# Shaping a minibinder against the bS18 alanine N-acetyltransferase

Our target was [ribosomal protein bS18]-alanine N-acetyltransferase: MTQLQDLNASDVDSMMIIEQTCHSHPMSHKNMLSCFGGRYFSRGLYLEQALIGFYMAEMAGPDFTLMDICISPEYQGKGYAKKLLENLLDEATKRSAESIFLEVRVSNVAAIGLYESLGFNEMGLRKDYYPTEQGREDGKLMGLVLFSFS

We began with this 91-residue helical minibinder: SESERELQRNLLQALYIYRQVRREIRRHGGDKEEARARARERAEDLRADSPDPDSAITEALVEEVINSAVDLDYPEIVERLRSMLLEARSR

Predicted structure:
């Protein structure tokens, strides 16, 4: 049985272990640490006492931004990223957020598919936004409206 | 429906621009003219990069967002945009 828990600055070392295994160009320890406090919040998914994944988010007024989401490689493909995202949507709703935004590498087809399955719409492209080993790739801007339009 | 999804996309694009204006105002110490200039650049890139140009945010909507972002809070801008988008659709 997995459990979701709030993360704080003291969890950054554990989060960085997962971050470094999930991304070809991971966030630095310093940058991750800077995303705690104030309008930032992060949640971790635990299997027993082990952190197996997390998301990092920012709330600025009625807007949420998903800043990062990671699942440890050995737990990928088991629905845990969806569980994290469903928690983010629930938290956004509880806090009366009206929208959620995110940016994702165009090459990350699995993540885009997951976001689309949760109702996110493609909004545009950020040309050459993300570094790659050979250069740069576009980022896809996606968003979700949390209220009825009409 | 596709019509409702298109309205949601346009609203999301407009709110994204609103957010950029507010962020740029804070970043530039309240220099509203610089913030507006950067928001216009973002709006043009967003429209040019839209997967469906016919559903892209209109220039009138962009100008409303940029001019209103200084004075309106988030609930106010959402209501303004909702009204504009619904009225434009009925025409």
């Amino acid at each position: 049985m997995t459990q979701l828990q709030d993360l704080n600055a003291s969890d950054v070392d554990s989060m960085m272990i997962i971050e470094q295994t999930c991304h070809s160009h991971p966030m630095s320890h310093k940058n991750m640490l800077s995303c705690f406090g104030g309008r930032y919040f992060s949640r971790g998914l635990y299997l027993e006492q082990a952190l197996i994944g997390f998301y990092m988010a920012e709330m600025a007024g009625p807007d949420f931004t998903l800043m990062d989401i990671c699942i440890s490689p050995e737990y990928q493909g088991k629905g845990y990223a969806k569980k994290l995202l469903e928690n983010l949507l629930d938290e956004a709703t509880k806090r009366s957020a009206e929208s959620i935004f995110l940016e994702v590498r165009v090459s990350n087809v699995a993540a885009i598919g997951l976001y689309e399955s949760l109702g996110f719409n493609e909004m545009g492209l950020r040309k050459d936004y993300y570094p790659t080993e050979q250069g740069r790739e576009d980022g896809k801007l996606m968003g979700l409206v949390l209220f009825s339009f009409s | 429906s596709e019509s409702e999804r298109e309205l949601q996309r346009n609203l999301l694009q407009a709110l994204y621009i609103y957010r950029q204006v507010r962020r740029e105002i804070r970043r530039h110490g309240g220099d509203k003219e610089e913030a507006r200039a950067r928001a216009r650049e973002r709006a043009e890139d967003l429209r040019a990069d839209s997967p469906d140009p016919d559903s892209a945010i209109t220039e009138a909507l962009v100008e409303e967002v940029i001019n209103s972002a200084v004075d309106l809070d988030y609930p106010e801008i959402v209501e303004r945009l909702r009204s504009m988008l619904l009225e434009a659709r009925s025409r």

The site was a stretch of target β-sheet, including F101, M123 and V145, bordered by loops carrying P62, E98, F147 and F149. The binder laid helix 1 across the sheet, with helices 2 and 4 on either side.

Every structure and binding outcome you will meet here was computed, not measured. In each trial a script made one or more swaps in the best design so far, which I'll call the parent.

## 1. L11F/Y16W/P75R

With L11F/Y16W/P75R, predicted binding improved, and this design became the parent. On helix 1, F11 kept leucine's contacts with target F147 and F149 and also reached V145. W16 stayed on target M123 and L141 but left F101, which binder L15 now touched. Position 75, on helix 4, made no steady contact before or after. Larger aromatics plausibly covered this hydrophobic surface better, though we cannot credit any one swap.

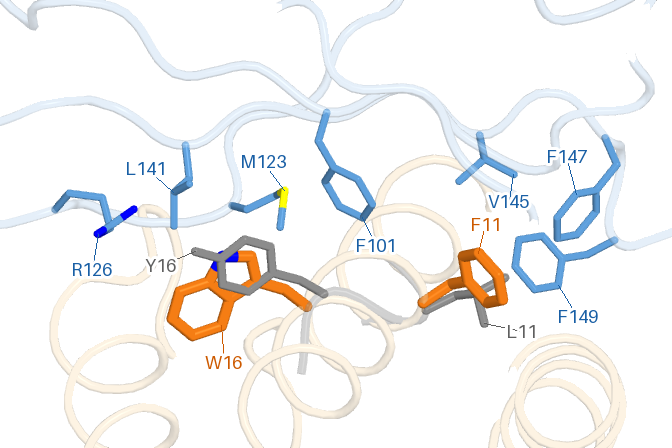
Y16W and L11F near target M123, L141, V145, F147 and F149, with old side chains in gray, new ones in orange and target residues in blue. Only one of the repeated predictions is pictured each time, with dashes for its possible hydrogen bonds; the text goes by what most predictions agree on, which may be fewer bonds.

## 2. E4I/L15M/S50A

E4I/L15M/S50A was predicted to be neutral, so the parent stayed. Binder E4 and S50 had only grazed the target, and their replacements made no steady contact. M15 merely brushed target F101, where leucine had packed. Binder R9, D49 and P51 also lost contacts along target E122 and L125, and the contacts don't explain why that cost so little.

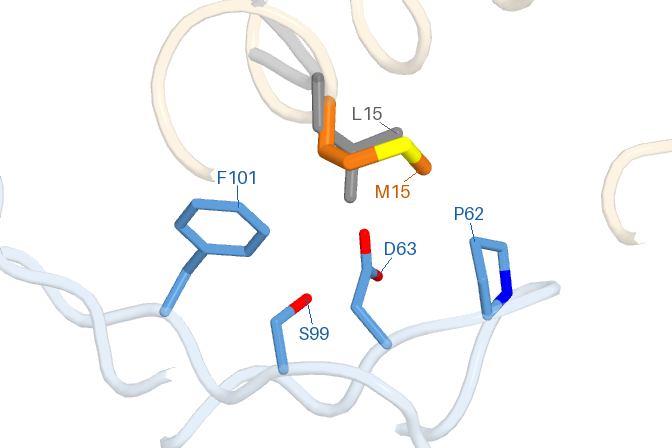
L15M beside target P62, D63, S99 and F101.

## 3. L12F/D49E

Computed binding went down sharply with L12F/D49E, and we kept the parent. The model could no longer place the binder with confidence. Binder L12 had nestled among target F101, M123, G143, L144 and V145, while D49, on helix 2, had rested on target L125 and K127. I suspect a phenylalanine ring was too big for leucine's niche, but the longer E49 may share the blame.

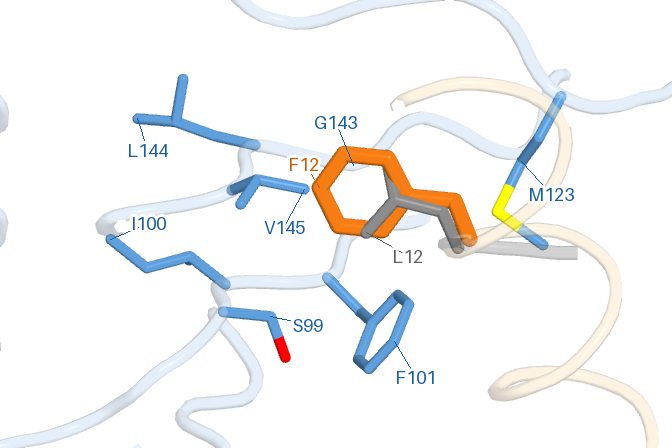
L12F among target F101, M123, G143, L144 and V145.

## 4. R19Q

R19Q made the modelled interaction weaker and was dropped. From helix 1, the arginine had formed a salt bridge with target D63 and packed on F101. Glutamine managed only a hydrogen bond to D63. This spot seemed to favor a side chain with both positive charge and a long stem.

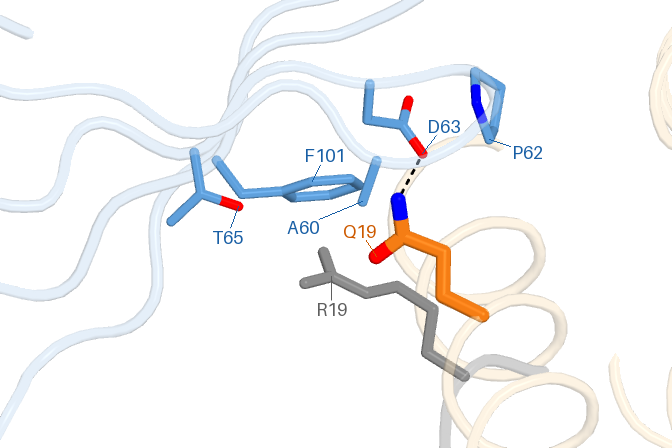
R19Q near target D63, T65 and F101.

## 5. Q8F

Next came Q8F, which was predicted to be strongly deleterious and was set aside. Like the glutamine, F8 packed on target V145 and F149, but binder R5, nearby on helix 1, lost its hydrogen bond to target N121. You might expect a ring to suit such hydrophobic neighbors. Perhaps its rigid bulk disturbed the seating of the helix instead.

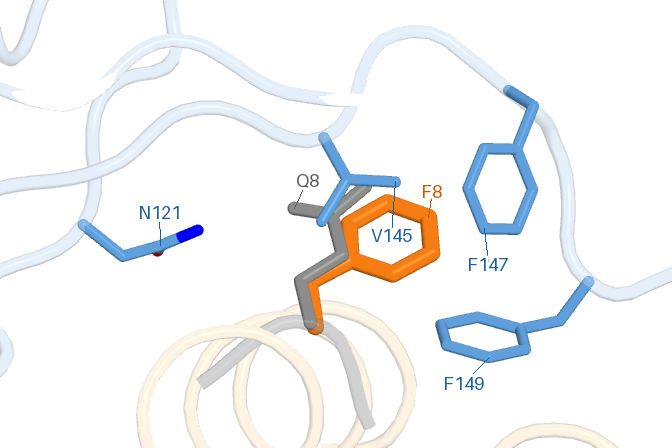
Q8F beside target N121, V145, F147 and F149.

## 6. R9H

By the model, R9H was far less likely to bind, and the parent stood. Binder R9 had hydrogen-bonded to the backbone of target E122, whereas histidine hardly reached E122 or M123. Binder E4 picked up contacts with target F149, without making up the difference. Histidine was probably too short to hold the strand.

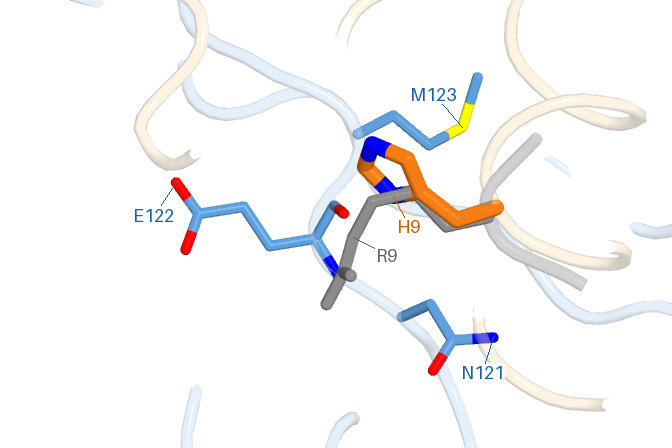
R9H alongside target N121, E122 and M123.

## 7. R9P

R9P greatly reduced predicted binding and was discarded. The model found no reliable arrangement for the complex. Proline cannot supply arginine's hydrogen bond to the target E122 backbone, and it may also have bent helix 1, the binder's main contact surface.

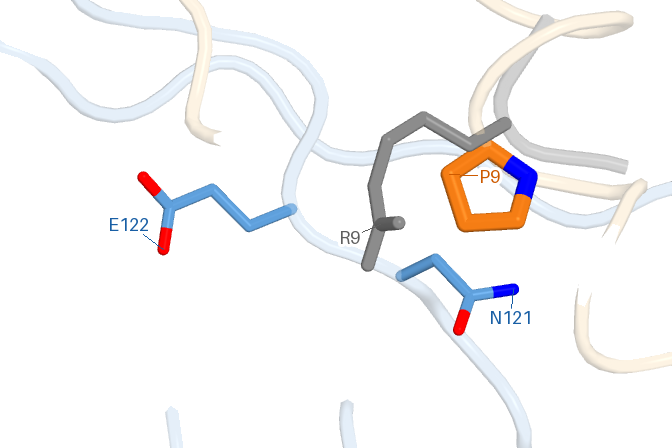
R9P near target N121 and E122.

## 8. R82K

With R82K, computed binding went up, giving us a new parent. On helix 4, arginine had lain against target F147 and F149. Lysine kept F147 and formed a salt bridge with target E98, while binder E4 gained packing and a backbone hydrogen bond at target F149. The charge was the same, so the benefit probably came from where lysine could put it.

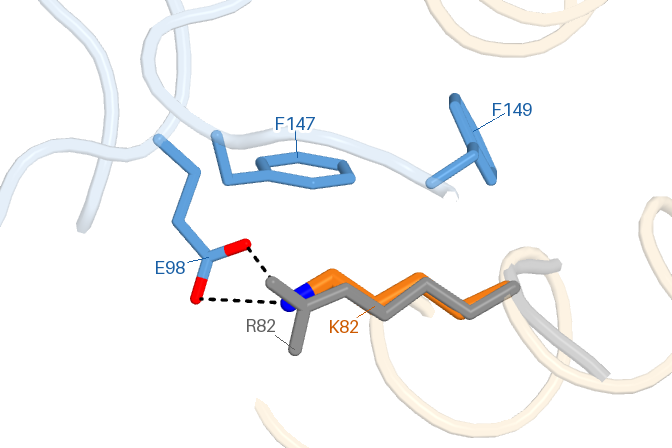
R82K among target E98, F147 and F149.

## 9. T58Y/Y74S

T58Y/Y74S was predicted to be beneficial, and both swaps were carried forward. Position 58, on helix 3, had no steady target contact in either form. On helix 4, S74 kept target P62 but gave up tyrosine's packing and hydrogen bond with D63. Meanwhile binder R5 and R9 gained hydrogen bonds to target N121, Q8 lost one, and L15 reached target P62. Removing the ring may have let helix 1 settle differently, although neither swap was tested alone.

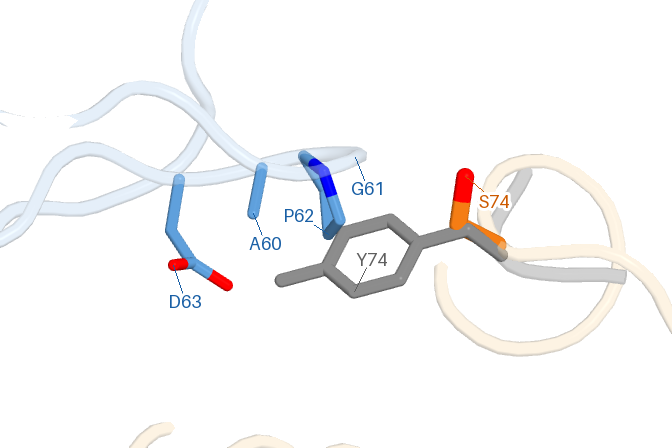
Y74S beside target G61, P62 and D63.

## 10. R9G/F11W/L86M

The modelled interaction got much weaker with R9G/F11W/L86M, so none was kept. Glycine lost arginine's hydrogen bonds to target N121 and the E122 backbone. W11 still packed on target F147 and F149 and added a hydrogen bond to S99, while M86, like leucine, touched F149. Given the other swaps at position 9, glycine is my main suspect, but this trial did not isolate it.

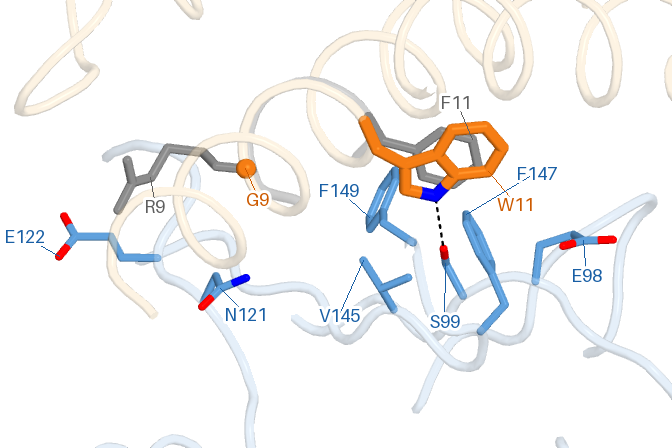
F11W and R9G near target S99, N121, E122, F147 and F149.

## 11. L85P

For L85P, computed binding fell steeply, and the parent remained. Binder L85 had packed on target F149, and proline made no steady contact. Over on helix 1, R5 and R9 lost their hydrogen bonds to the target's N121–E122 stretch. A proline within helix 4 may have distorted the bundle as well as removing a hydrophobic contact.

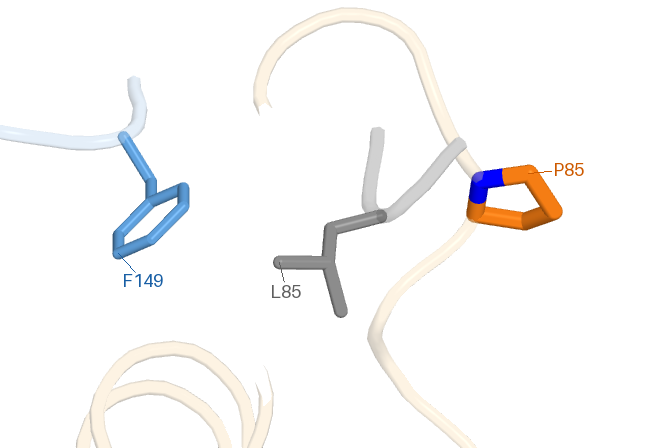
L85P next to target F149.

## 12. Q8N

Q8N left predicted binding essentially unchanged and was not adopted. The shorter asparagine kept target V145 but no longer reached F149, which binder K82 now touched. Position 8 apparently accepted a smaller polar side chain far more readily than an aromatic ring.

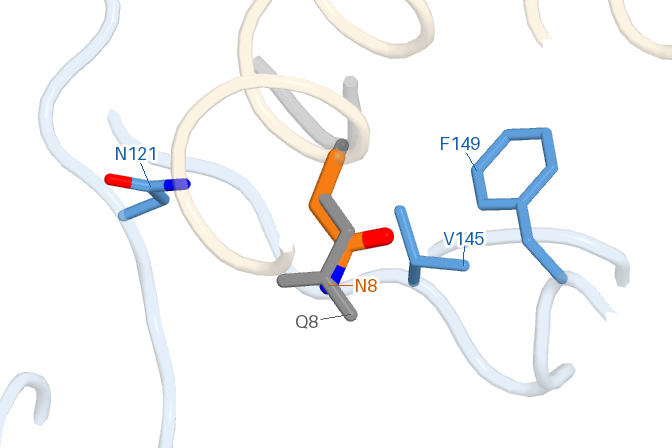
Q8N near target N121, V145 and F149.

## 13. L15M/P51Q

L15M/P51Q was less likely to bind, by the model, and we stayed with the parent. Methionine only skimmed target P62 and F101, where leucine had packed. In a binder loop, Q51 exchanged proline's packing on target E122 for a hydrogen bond, and binder R9 lost its hydrogen bond to target N121. L15M had appeared in a neutral combination earlier, so losing proline's rigidity may have mattered, though the parent differed too.

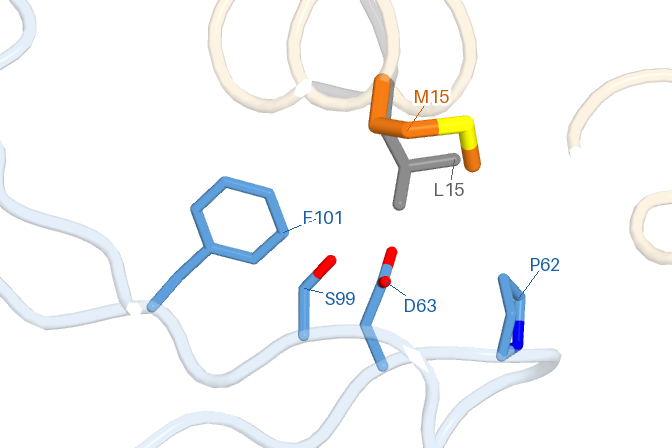
L15M near target P62, D63 and F101.

## 14. L15R/D49N

Predicted binding improved with L15R/D49N, which became the parent. R15 left target P62, kept F101 and made a salt bridge with D63. N49 retained target L125 and K127 and added a backbone-to-backbone hydrogen bond with L125. Binder W16 lost a contact with target F101. Arginine could pair with the acidic D63 as leucine and methionine could not, but either swap might have driven the gain.

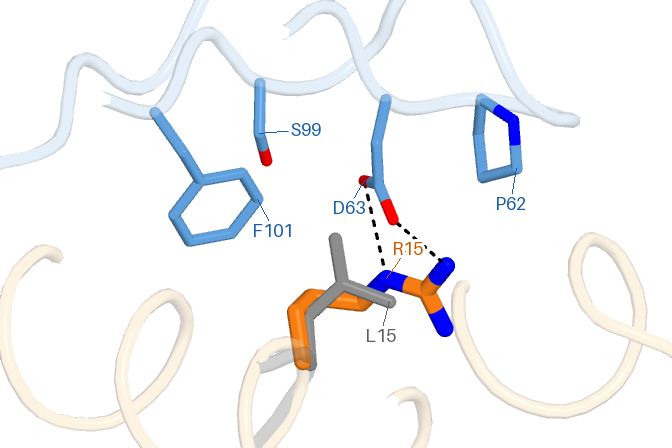
L15R beside target P62, D63 and F101.

## 15. E2Y/Q8K/I77N

E2Y/Q8K/I77N made the modelled interaction stronger, and all three were carried forward. Binder positions 2 and 77 had no steady target contact before or after. K8 packed on target V145 and F149 just as glutamine had. Binder R5 gained packing on target N121, while R15 slipped off target F101. These small shifts don't really explain the improvement.

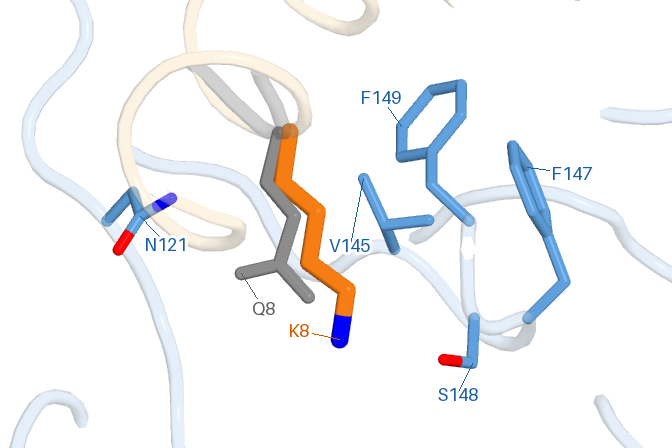
Q8K near target V145, F147 and F149.

## 16. R5K

R5K was predicted to be neutral, leaving the parent in place. Near the start of helix 1, lysine kept arginine's packing on target N121 but lost the hydrogen bonds to it. Those bonds were apparently dispensable in this design.

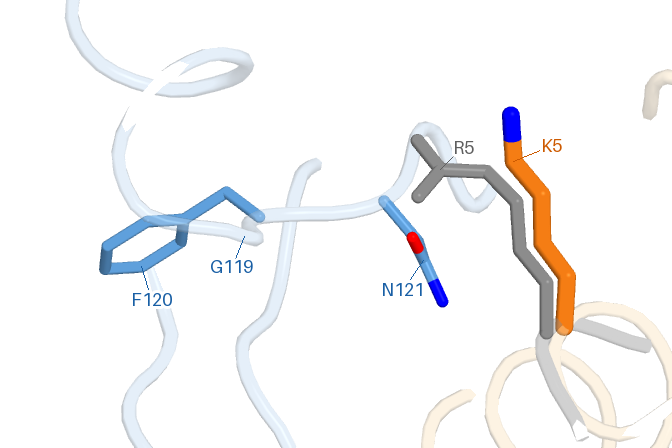
R5K beside target F120 and N121.

## 17. L86R/R89M

Computed binding held about level with L86R/R89M, and the pair was not retained. At the end of helix 4, R86 only brushed target F149, where leucine had packed. M89 kept arginine's packing on F149 but lost the hydrogen bond to its backbone. This rim seemed fairly tolerant.

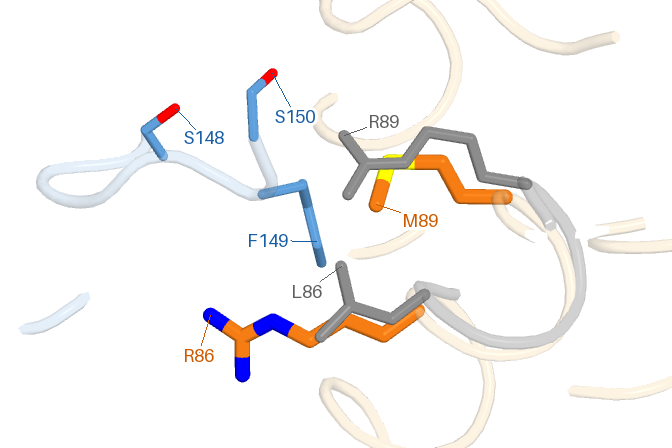
R89M and L86R near target S148, F149 and S150.

## What the predictions favor

The best design came from trial 15, and its predicted binding was far better than the starting design's: SYSERELKRNFLQARWIYRQVRREIRRHGGDKEEARARARERAEDLRANSPDPDSAIYEALVEEVINSAVDLDSRENVERLKSMLLEARSR

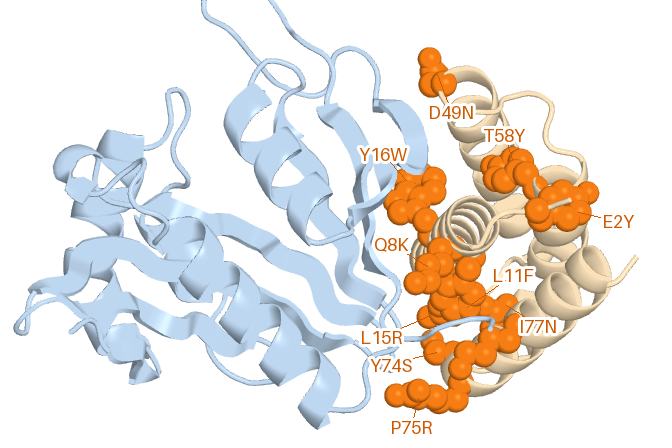
The whole final complex, with the target in pale blue, the binder in pale orange and side chains that differ from the start as orange spheres.

The final interface was modelled with confidence, and helix 1 carried most of it. There the predictions favored a hydrophobic center: binder L12 among target F101, M123 and V145, F11 against target F147 and F149, and W16 over target M123 and L141. Only L12 was there from the start, and the aromatics arrived together, so their separate worth remained unknown.

Around that center, the predictions favored long, positively charged side chains. Binder R9 held the target E122 backbone, and every design that replaced it fared much worse. Binder R15 and R19 paired with target D63. From helix 4, K82 paired with target E98, as did R75 in the final model, while L85 packed on target F149. Binder position 8 accommodated glutamine, asparagine or lysine, and the best design had a small serine at 74 and a neutral asparagine at 49. Positions 5, 86 and 89 appeared more forgiving.

So what should you avoid? The predictions argued against prolines within the contacting helices, a phenylalanine at binder position 8 and possibly at 12, and giving up the arginine at 9 or 19.